Researcher: The target is an RND transporter, with this sequence: MKTLHPLALAAVLLASSVGAQQAPQGGEHSSHHPPGAAAAAPQSEGEVRKVDLEQGKVTLRHGPLANLDMPAMTMVFTAADPKLLEGLKQGDKVRFTADKKDGSYFVTAIEAAK

The starting minibinder is: SARAMAKAIAKKLGKHLSPEDQDLLEEFIYQLIRNIRRLRALLRAGPKNRRAIRRTIMPITINIEDIMLILFP

Folding the sequences together gives this model.
Amino acid sequence: MKTLHPLALAAVLLASSVGAQQAPQGGEHSSHHPPGAAAAAPQSEGEVRKVDLEQGKVTLRHGPLANLDMPAMTMVFTAADPKLLEGLKQGDKVRFTADKKDGSYFVTAIEAAK
Amino acid sequence: SARAMAKAIAKKLGKHLSPEDQDLLEEFIYQLIRNIRRLRALLRAGPKNRRAIRRTIMPITINIEDIMLILFP
């Protein structure tokens, strides 16, 4: 079984980023506890295409993601907490919050839409 | 058409995949083809709009990563 090594991929991308130094963005946008988040985080709508509880991943067909400057597409997200994926099934319509960290895409909140 | 091409490629490359994964592979390839065509159109119009070009390259990178992940889990 071959797996992508996120750490090794990041090192290769850093070397390939000729002319652009990627300083580690230590803890900044991680906004882990962003005291400035007074407004509710924007949620995006999508449809579950696949759930992989073993890897903690979900495939979503989603509309445009303005916070990530991303068009409508289908893509694989990693769940920030695998428990978020429990109860989701293929075909479920969801509302979710996506974020990008260290070149990877995550869902930090996801729930079935009513 | 781009959809027909994506379907043919996904069937050829993803014969070992489940039907669900084969459908996802087709979608990822379809997105890739469309994004490459958009990038080509932007470049033919002139490379002055660097922001639009970068915004098109990013989804292409994601399409490739998703294709690789589904083919080589």

Modeller: Every structure and binding outcome here comes from prediction rather than measurement.

Researcher: Is binding preserved in the binder variant with E27Y and D66F?

Modeller: No, predicted binding is greatly reduced. In helix 2, Y27 rests against target T74, which E27 only grazes. In helix 3, F66 meets target M75 and V76, just as D66 does. Binder L24, however, loses target R49 and K50, so the larger rings may disturb the neighbouring fit. The starting design remains our reference.

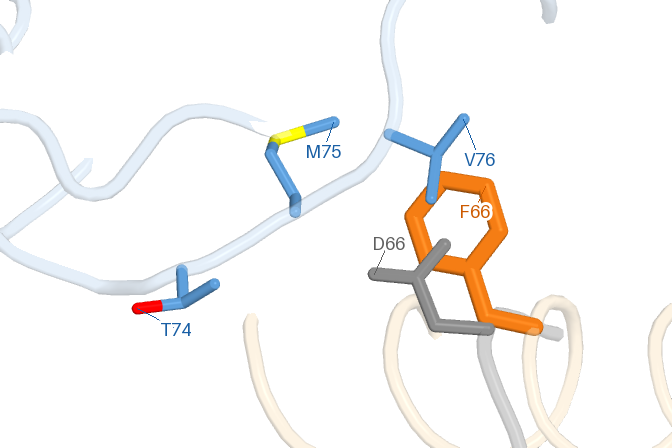
D66F beside target T74, M75 and V76, with the old side chain gray, the new one orange and target residues blue. Dashes in these pictures mark polar contacts in a single prediction; a bond that most other predictions lack is treated as absent in the text.

Researcher: Do K12E and P73W strengthen the binder's hold?

Modeller: Yes, modelled binding strengthens, and this variant becomes the reference. Position 12, in helix 1, has no lasting target contact either way. At the binder's tail, W73 brushes target D52 and Q55, where proline has no steady partner. The binder shifts, and its Q31 and D66 gain hydrogen bonds to the backbone of target T74 and V76, respectively. Those bonds may explain the gain, though neither replacement can be credited alone.

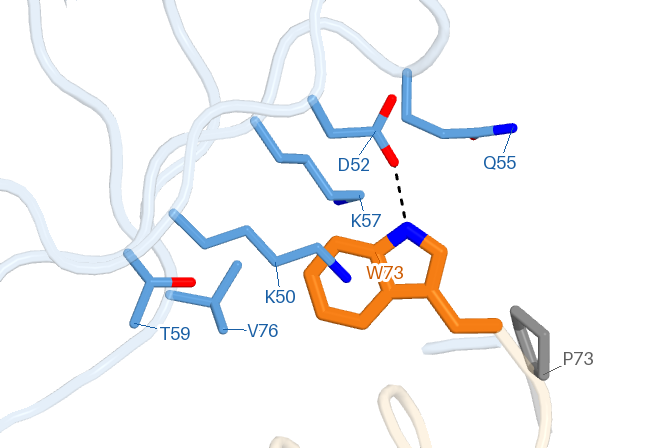
P73W with target K50, D52, Q55, K57, T59 and V76, the old binder overlaid on the new pose.

Researcher: With P47Y and D66Y, does it still hold on as well?

Modeller: No, it is predicted to hold far less well, so neither is kept. Loop position 47 stays out of contact. Y66 retains the backbone bond to target V76 and adds contact with M75, but the binder moves and its L69 loses target K57 and V76. A ring at 66 may be too bulky beside this strand.

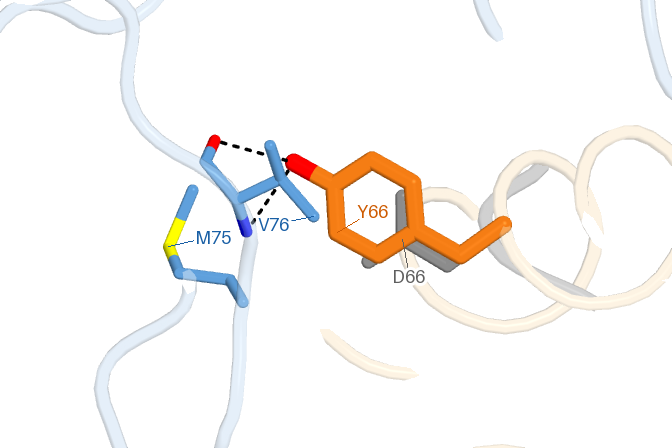
D66Y with target M75 and V76, the old binder overlaid on the new pose.

Researcher: After R55P and N63D, does binding go down?

Modeller: Yes, sharply in the prediction, and the reference stands. In its helix 3, R55 forms a salt bridge with target D69, and N63 grazes target M73. The variant cannot be placed reliably, so its contacts are unknown. Proline may distort the helix, and a charge beside methionine may also be unfavorable.

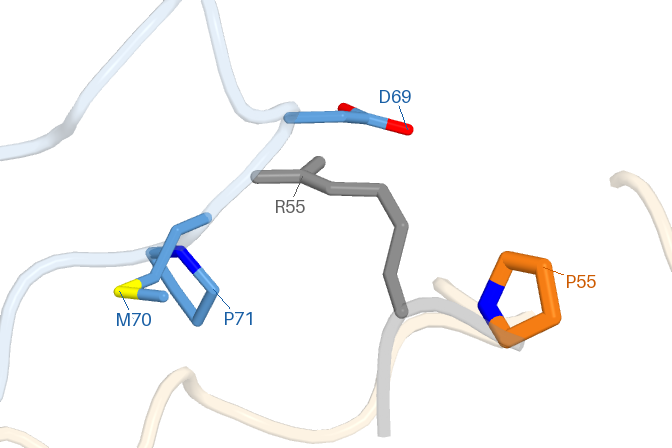
R55P with target D69, M70 and P71, the variant overlaid on the reference pose.

Researcher: Would D21E and L24G disrupt binding?

Modeller: Yes, predicted binding is severely disrupted, and both are dropped. In the reference's helix 2, D21 pairs with target K50, while L24 lies against target R49, K50 and T59. No dependable pose emerges for the variant. Glutamate keeps the charge with a longer reach, whereas glycine removes a nonpolar side chain and tends to loosen helices, plausibly the greater cost.

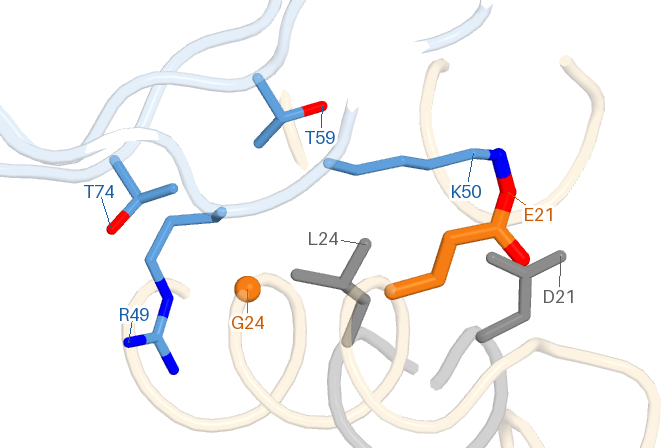
L24G and D21E with target R49, K50, T59 and T74.

Researcher: Is binding preserved with R50H and R51K?

Modeller: No, computed binding falls a long way, so the reference is unchanged. Early in helix 3, binder R50 skims target Q22 and R51 forms a salt bridge with target D69. The variant's placement is too uncertain to assign contacts. Lysine keeps the charge but is shorter, and histidine is mostly neutral, yet the old contacts hardly explain so large a loss.

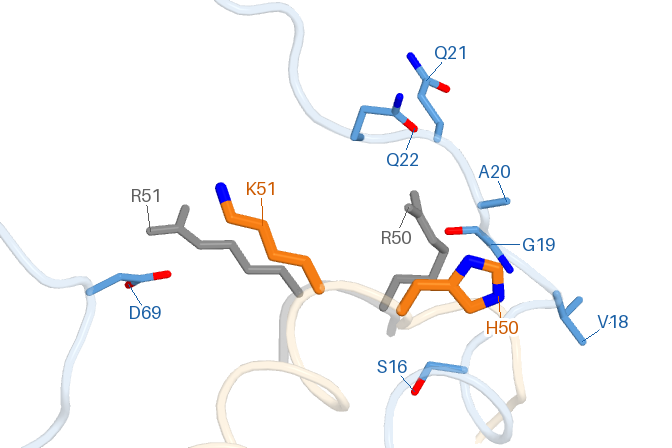
R50H and R51K with target residues including Q22 and D69, the variant overlaid on the reference pose.

Researcher: Do R50Q and E65Q strengthen the hold?

Modeller: No, predicted binding stays roughly where it was, and neither is carried forward. Q50 gives up the faint contact with target Q22, and position 65, also in helix 3, has no steady partner before or after. A shifted pose adds polar contacts, including a salt bridge from binder E27 to target R49, without net benefit. Neither original charge appears essential.

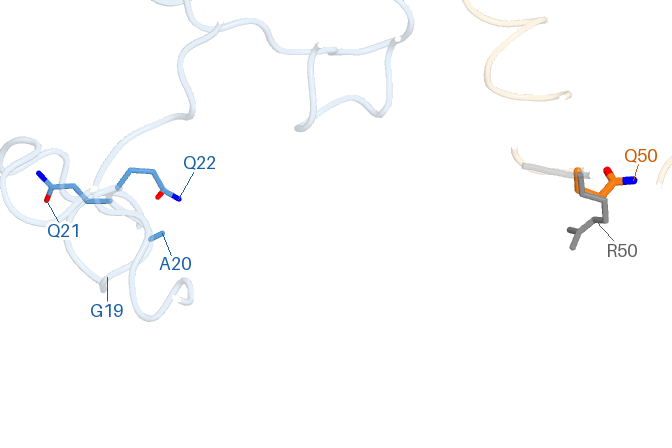
R50Q with target G19, A20, Q21 and Q22.

Researcher: Does the variant with E20G and P59L hold on as well as before?

Modeller: Yes, and even better in the prediction, making it the new reference. In helix 2, G20 loses a marginal contact with target Q90. In helix 3, L59 sits against target P71, whereas proline reaches M73 too. The pose shifts and sheds some other packing, so contacts don't explain the gain. Leucine may support the helix better than proline, though its effect isn't isolated.

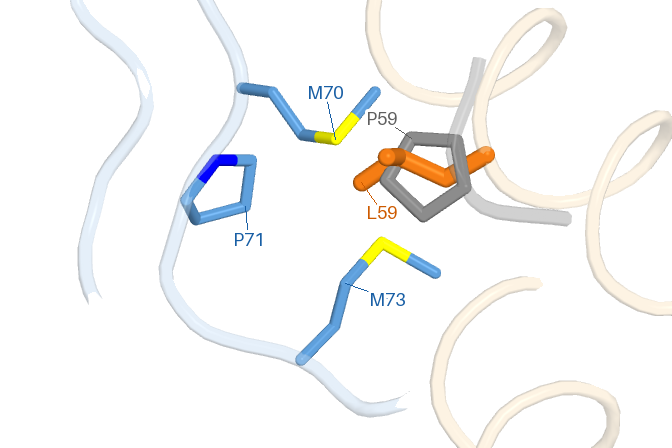
P59L with target M70, P71 and M73.

Researcher: Does binding drop after L24V and E27G?

Modeller: Yes, modelled binding drops steeply, and we keep the reference. L24 fits against target R49, K50 and T59, but the shorter valine only skims R49 and T59. Glycine erases E27's salt bridge to target R49, along with its hydrogen bond and packing with T74. Helix 2 probably suffers from both lost reach and two residues less suited to a helix.

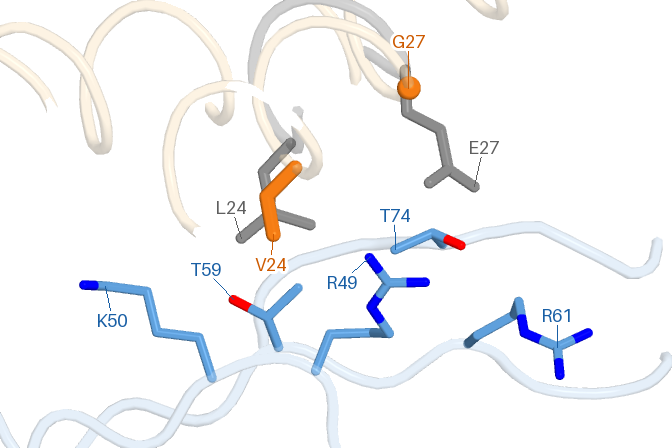
L24V and E27G with target R49, K50, T59, R61 and T74.

Researcher: Would I62M with W73P disrupt binding?

Modeller: Yes, a large loss is predicted, so both are set aside. I62, in helix 3, nestles against target M75 and Y105, and W73 now lies against target Q55. In the variant's altered pose, neither new residue keeps a steady contact. Flexible methionine may anchor that hydrophobic patch less well than isoleucine, although the tail changes too.

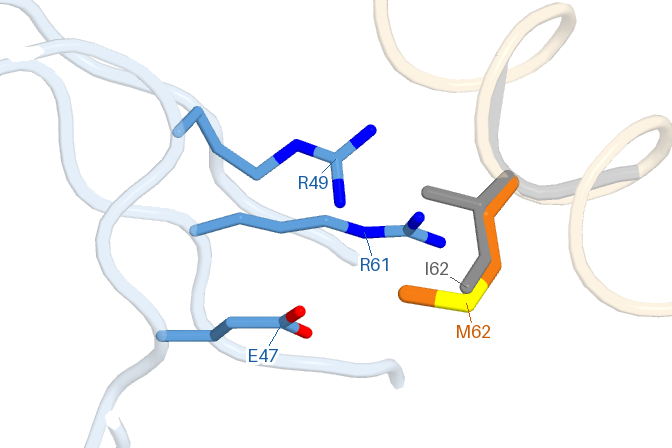
I62M with target E47, R49 and R61, the old binder overlaid on the new pose.

Researcher: Is binding preserved when L24V is paired with I62M?

Modeller: No, it is expected to be much weaker, and the reference stays. V24 keeps target R49 but loses K50 and T59. With the binder repositioned, M62 reaches target M70 and M73 as well as M75 and Y105. That wider contact doesn't rescue the variant, and either replacement could be responsible.

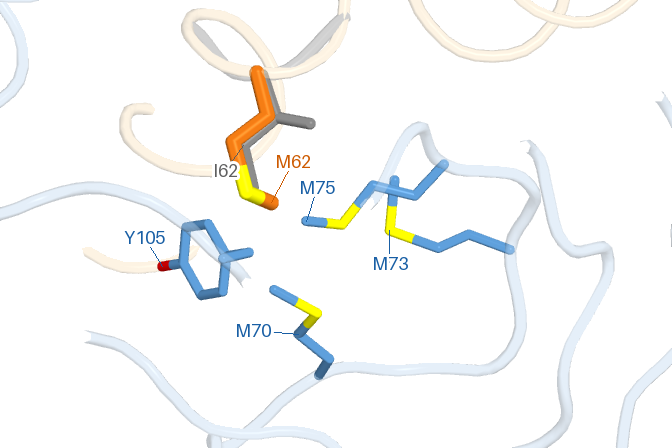
I62M with target M70, M73, M75 and Y105, the old binder overlaid on the new pose.

Researcher: Do L59P and N63H tighten the hold?

Modeller: No, predicted binding gets far weaker, and neither is retained. P59 keeps target P71 and regains M73. H63 presses against target M73, which asparagine only brushes, and hydrogen-bonds to the T74 backbone. These added contacts don't account for the loss. Proline may strain helix 3, or histidine may push the binder into a poorer position.

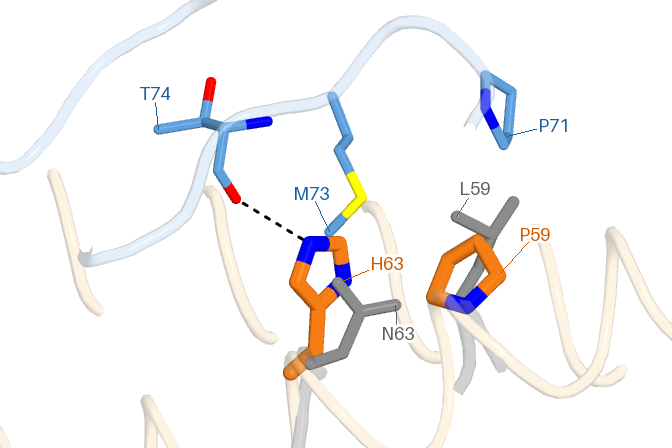
L59P and N63H with target P71, M73 and T74, the old binder overlaid on the new pose.

Researcher: With D21V and Q31N, does the binder hold on as well?

Modeller: No, its computed hold is much poorer, so the reference stands. V21 touches target K50 but cannot form aspartate's salt bridge. N31 loses glutamine's hydrogen bond to the target T74 backbone, presumably because it is one carbon shorter. The binder shifts, with a polar attachment missing at each of these helix 2 positions.

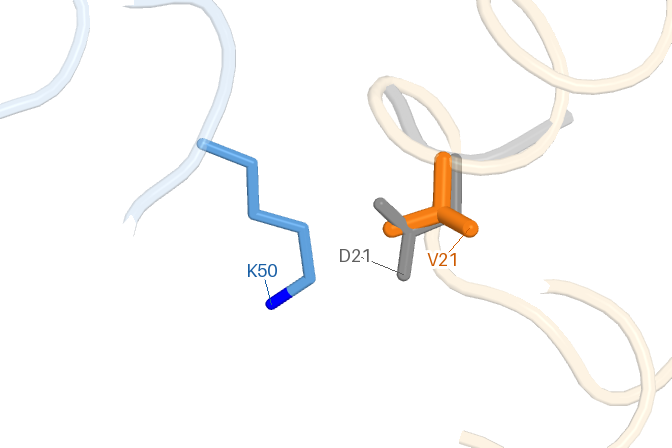
D21V with target K50, the old binder overlaid on the new pose.

Researcher: After R55K and I62W, does binding decline?

Modeller: Yes, predicted binding declines heavily, and both are discarded. The reference sets R55 against target D69 and I62 against target M75 and Y105, while the variant has no trustworthy pose. Lysine preserves the positive charge, so crowding of the hydrophobic patch by tryptophan seems the likelier cause.

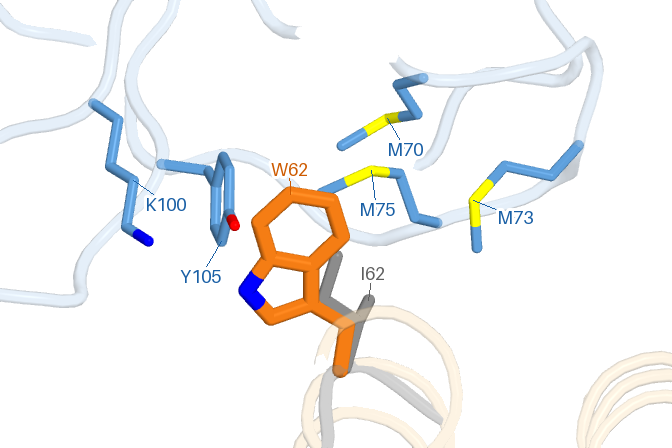
I62W with target M70, M73, M75, K100 and Y105, the variant overlaid on the reference pose.

Researcher: Would E27P and F28W disrupt binding?

Modeller: Yes, severely according to the prediction, leaving the reference in place. There, E27 engages target R49 and T74, and F28 lies across target T59, T74 and V76. The variant's contacts can't be assigned with confidence. Proline removes the acid and may bend helix 2, while tryptophan may not fit where phenylalanine does.

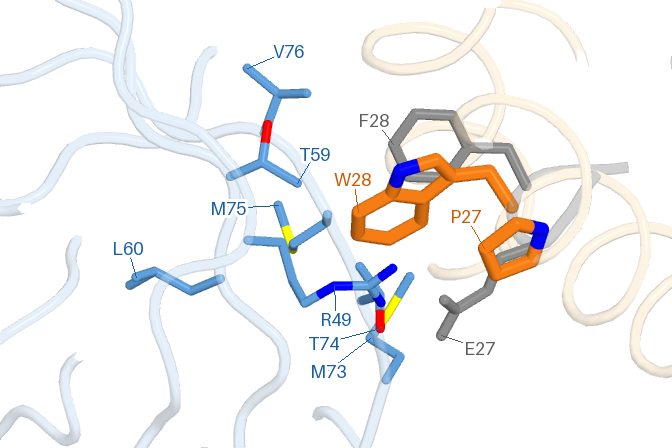
F28W and E27P with target residues including R49, T59, T74 and V76, the variant overlaid on the reference pose.

Researcher: Is binding preserved with E65D and W73F?

Modeller: Preserved and improved, as modelled, so this becomes the reference. Neither acid at 65 has a steady target partner. At the tail, tryptophan's packing against target Q55 gives way to a hydrogen bond from the F73 backbone, and binder I62 regains target M73. The shifted seating may help, but a backbone bond doesn't show that phenylalanine itself is needed.

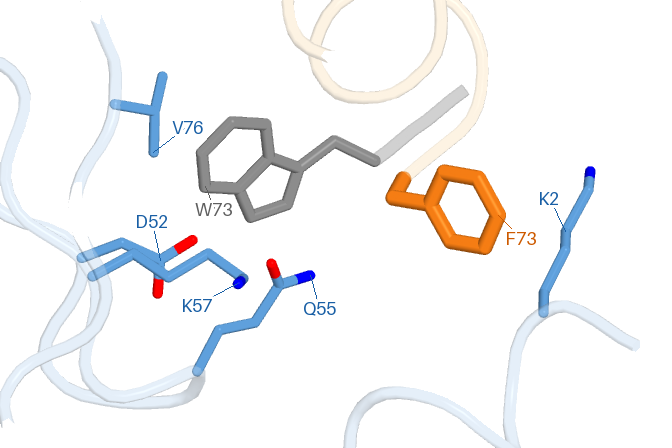
W73F with target K2, D52, Q55, K57 and V76.

Researcher: Do R51Y and F73S strengthen binding?

Modeller: No, predicted binding is about level, and neither is adopted. Y51 trades arginine's salt bridge with target D69 for a hydrogen bond and packing against the same residue, which may compensate. S73 loses the backbone bond and only brushes target Q55, suggesting that this bond is dispensable.

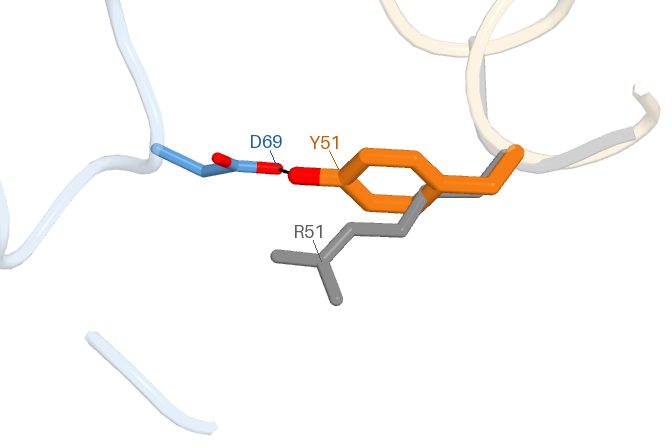
R51Y with target D69, the old binder overlaid on the new pose.

Researcher: Does the variant with R34E and F73P still hold on as well?

Modeller: Yes, about as well in the prediction, and the reference is retained. Position 34, in helix 2, makes no lasting target contact with either charge. The pose shifts, and P73 merely grazes target Q55 instead of bonding to it. The tail apparently can do without an aromatic ring.

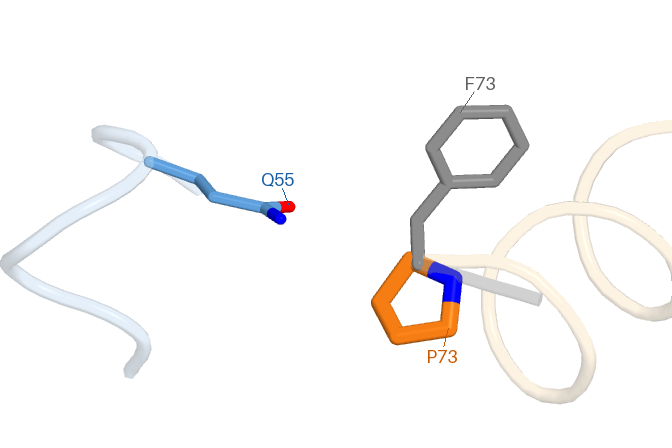
F73P with target Q55, the old binder overlaid on the new pose.

Researcher: Would R55V and N63S disrupt binding?

Modeller: No, modelled binding looks undisturbed, though without a gain the reference stays. V55 gives up the salt bridge to target D69 and settles against target P71. S63, like asparagine, only skims target M73. Binder Q31 and I62 add packing with target M73 and M70, respectively, so nonpolar contact may offset the lost charge pair.

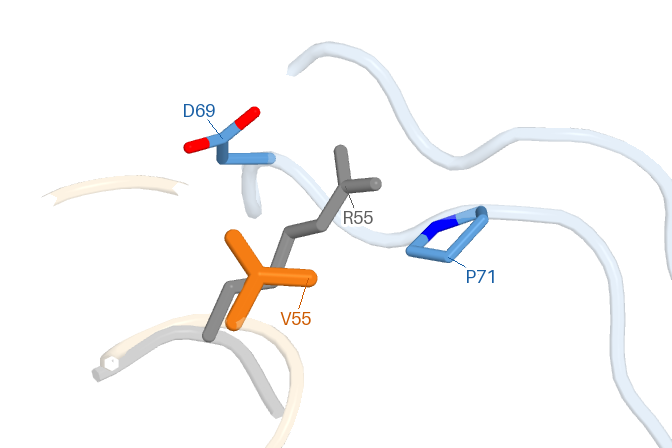
R55V with target D69 and P71.

Researcher: Which design is best overall?

Modeller: The reference carrying K12E, E20G, P59L, E65D and P73F, which is predicted to bind far better than the start and has a confidently modelled interface. Its sequence is: SARAMAKAIAKELGKHLSPGDQDLLEEFIYQLIRNIRRLRALLRAGPKNRRAIRRTIMLITINIDDIMLILFF

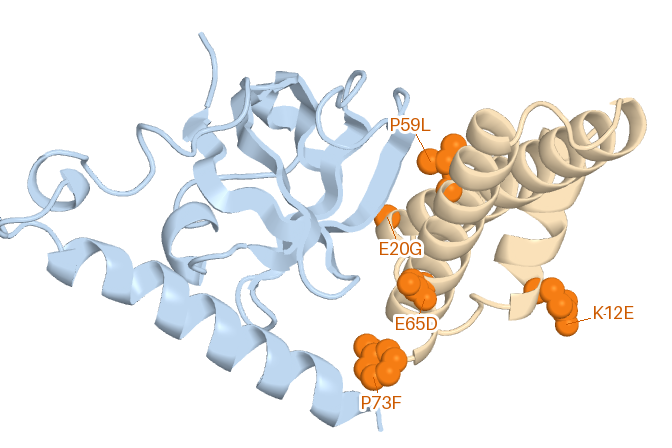
The final complex, with the target pale blue, the binder pale orange and side chains that differ from the start as orange spheres.

Researcher: What does this target want from a binder?

Modeller: The predictions favor well-fitted nonpolar side chains on two helices, though paired replacements leave each position's role an inference. In helix 2, L24 covers target R49, K50 and T59, and F28 covers target T59, T74 and V76. In helix 3, M58 and L59 meet the target loop at M70 and P71, I62 meets target M73, M75 and Y105, and L69 meets target K57 and V76.

Around these, they favor an acid at binder 21 for target K50, glutamate at 27 beside target T74, and Q31 and D66 for hydrogen bonds to the target strand's backbone. Binder R51 and R55 pair with target D69, but variants with Y51 or V55 hold level, and the tail accepts several residues.

The predictions disfavor variants that shorten binder 24, 27 or 31, put methionine or tryptophan at 62, place an aromatic ring at 66, or introduce proline into either contacting helix. Extra contacts alone are no assurance of better predicted binding.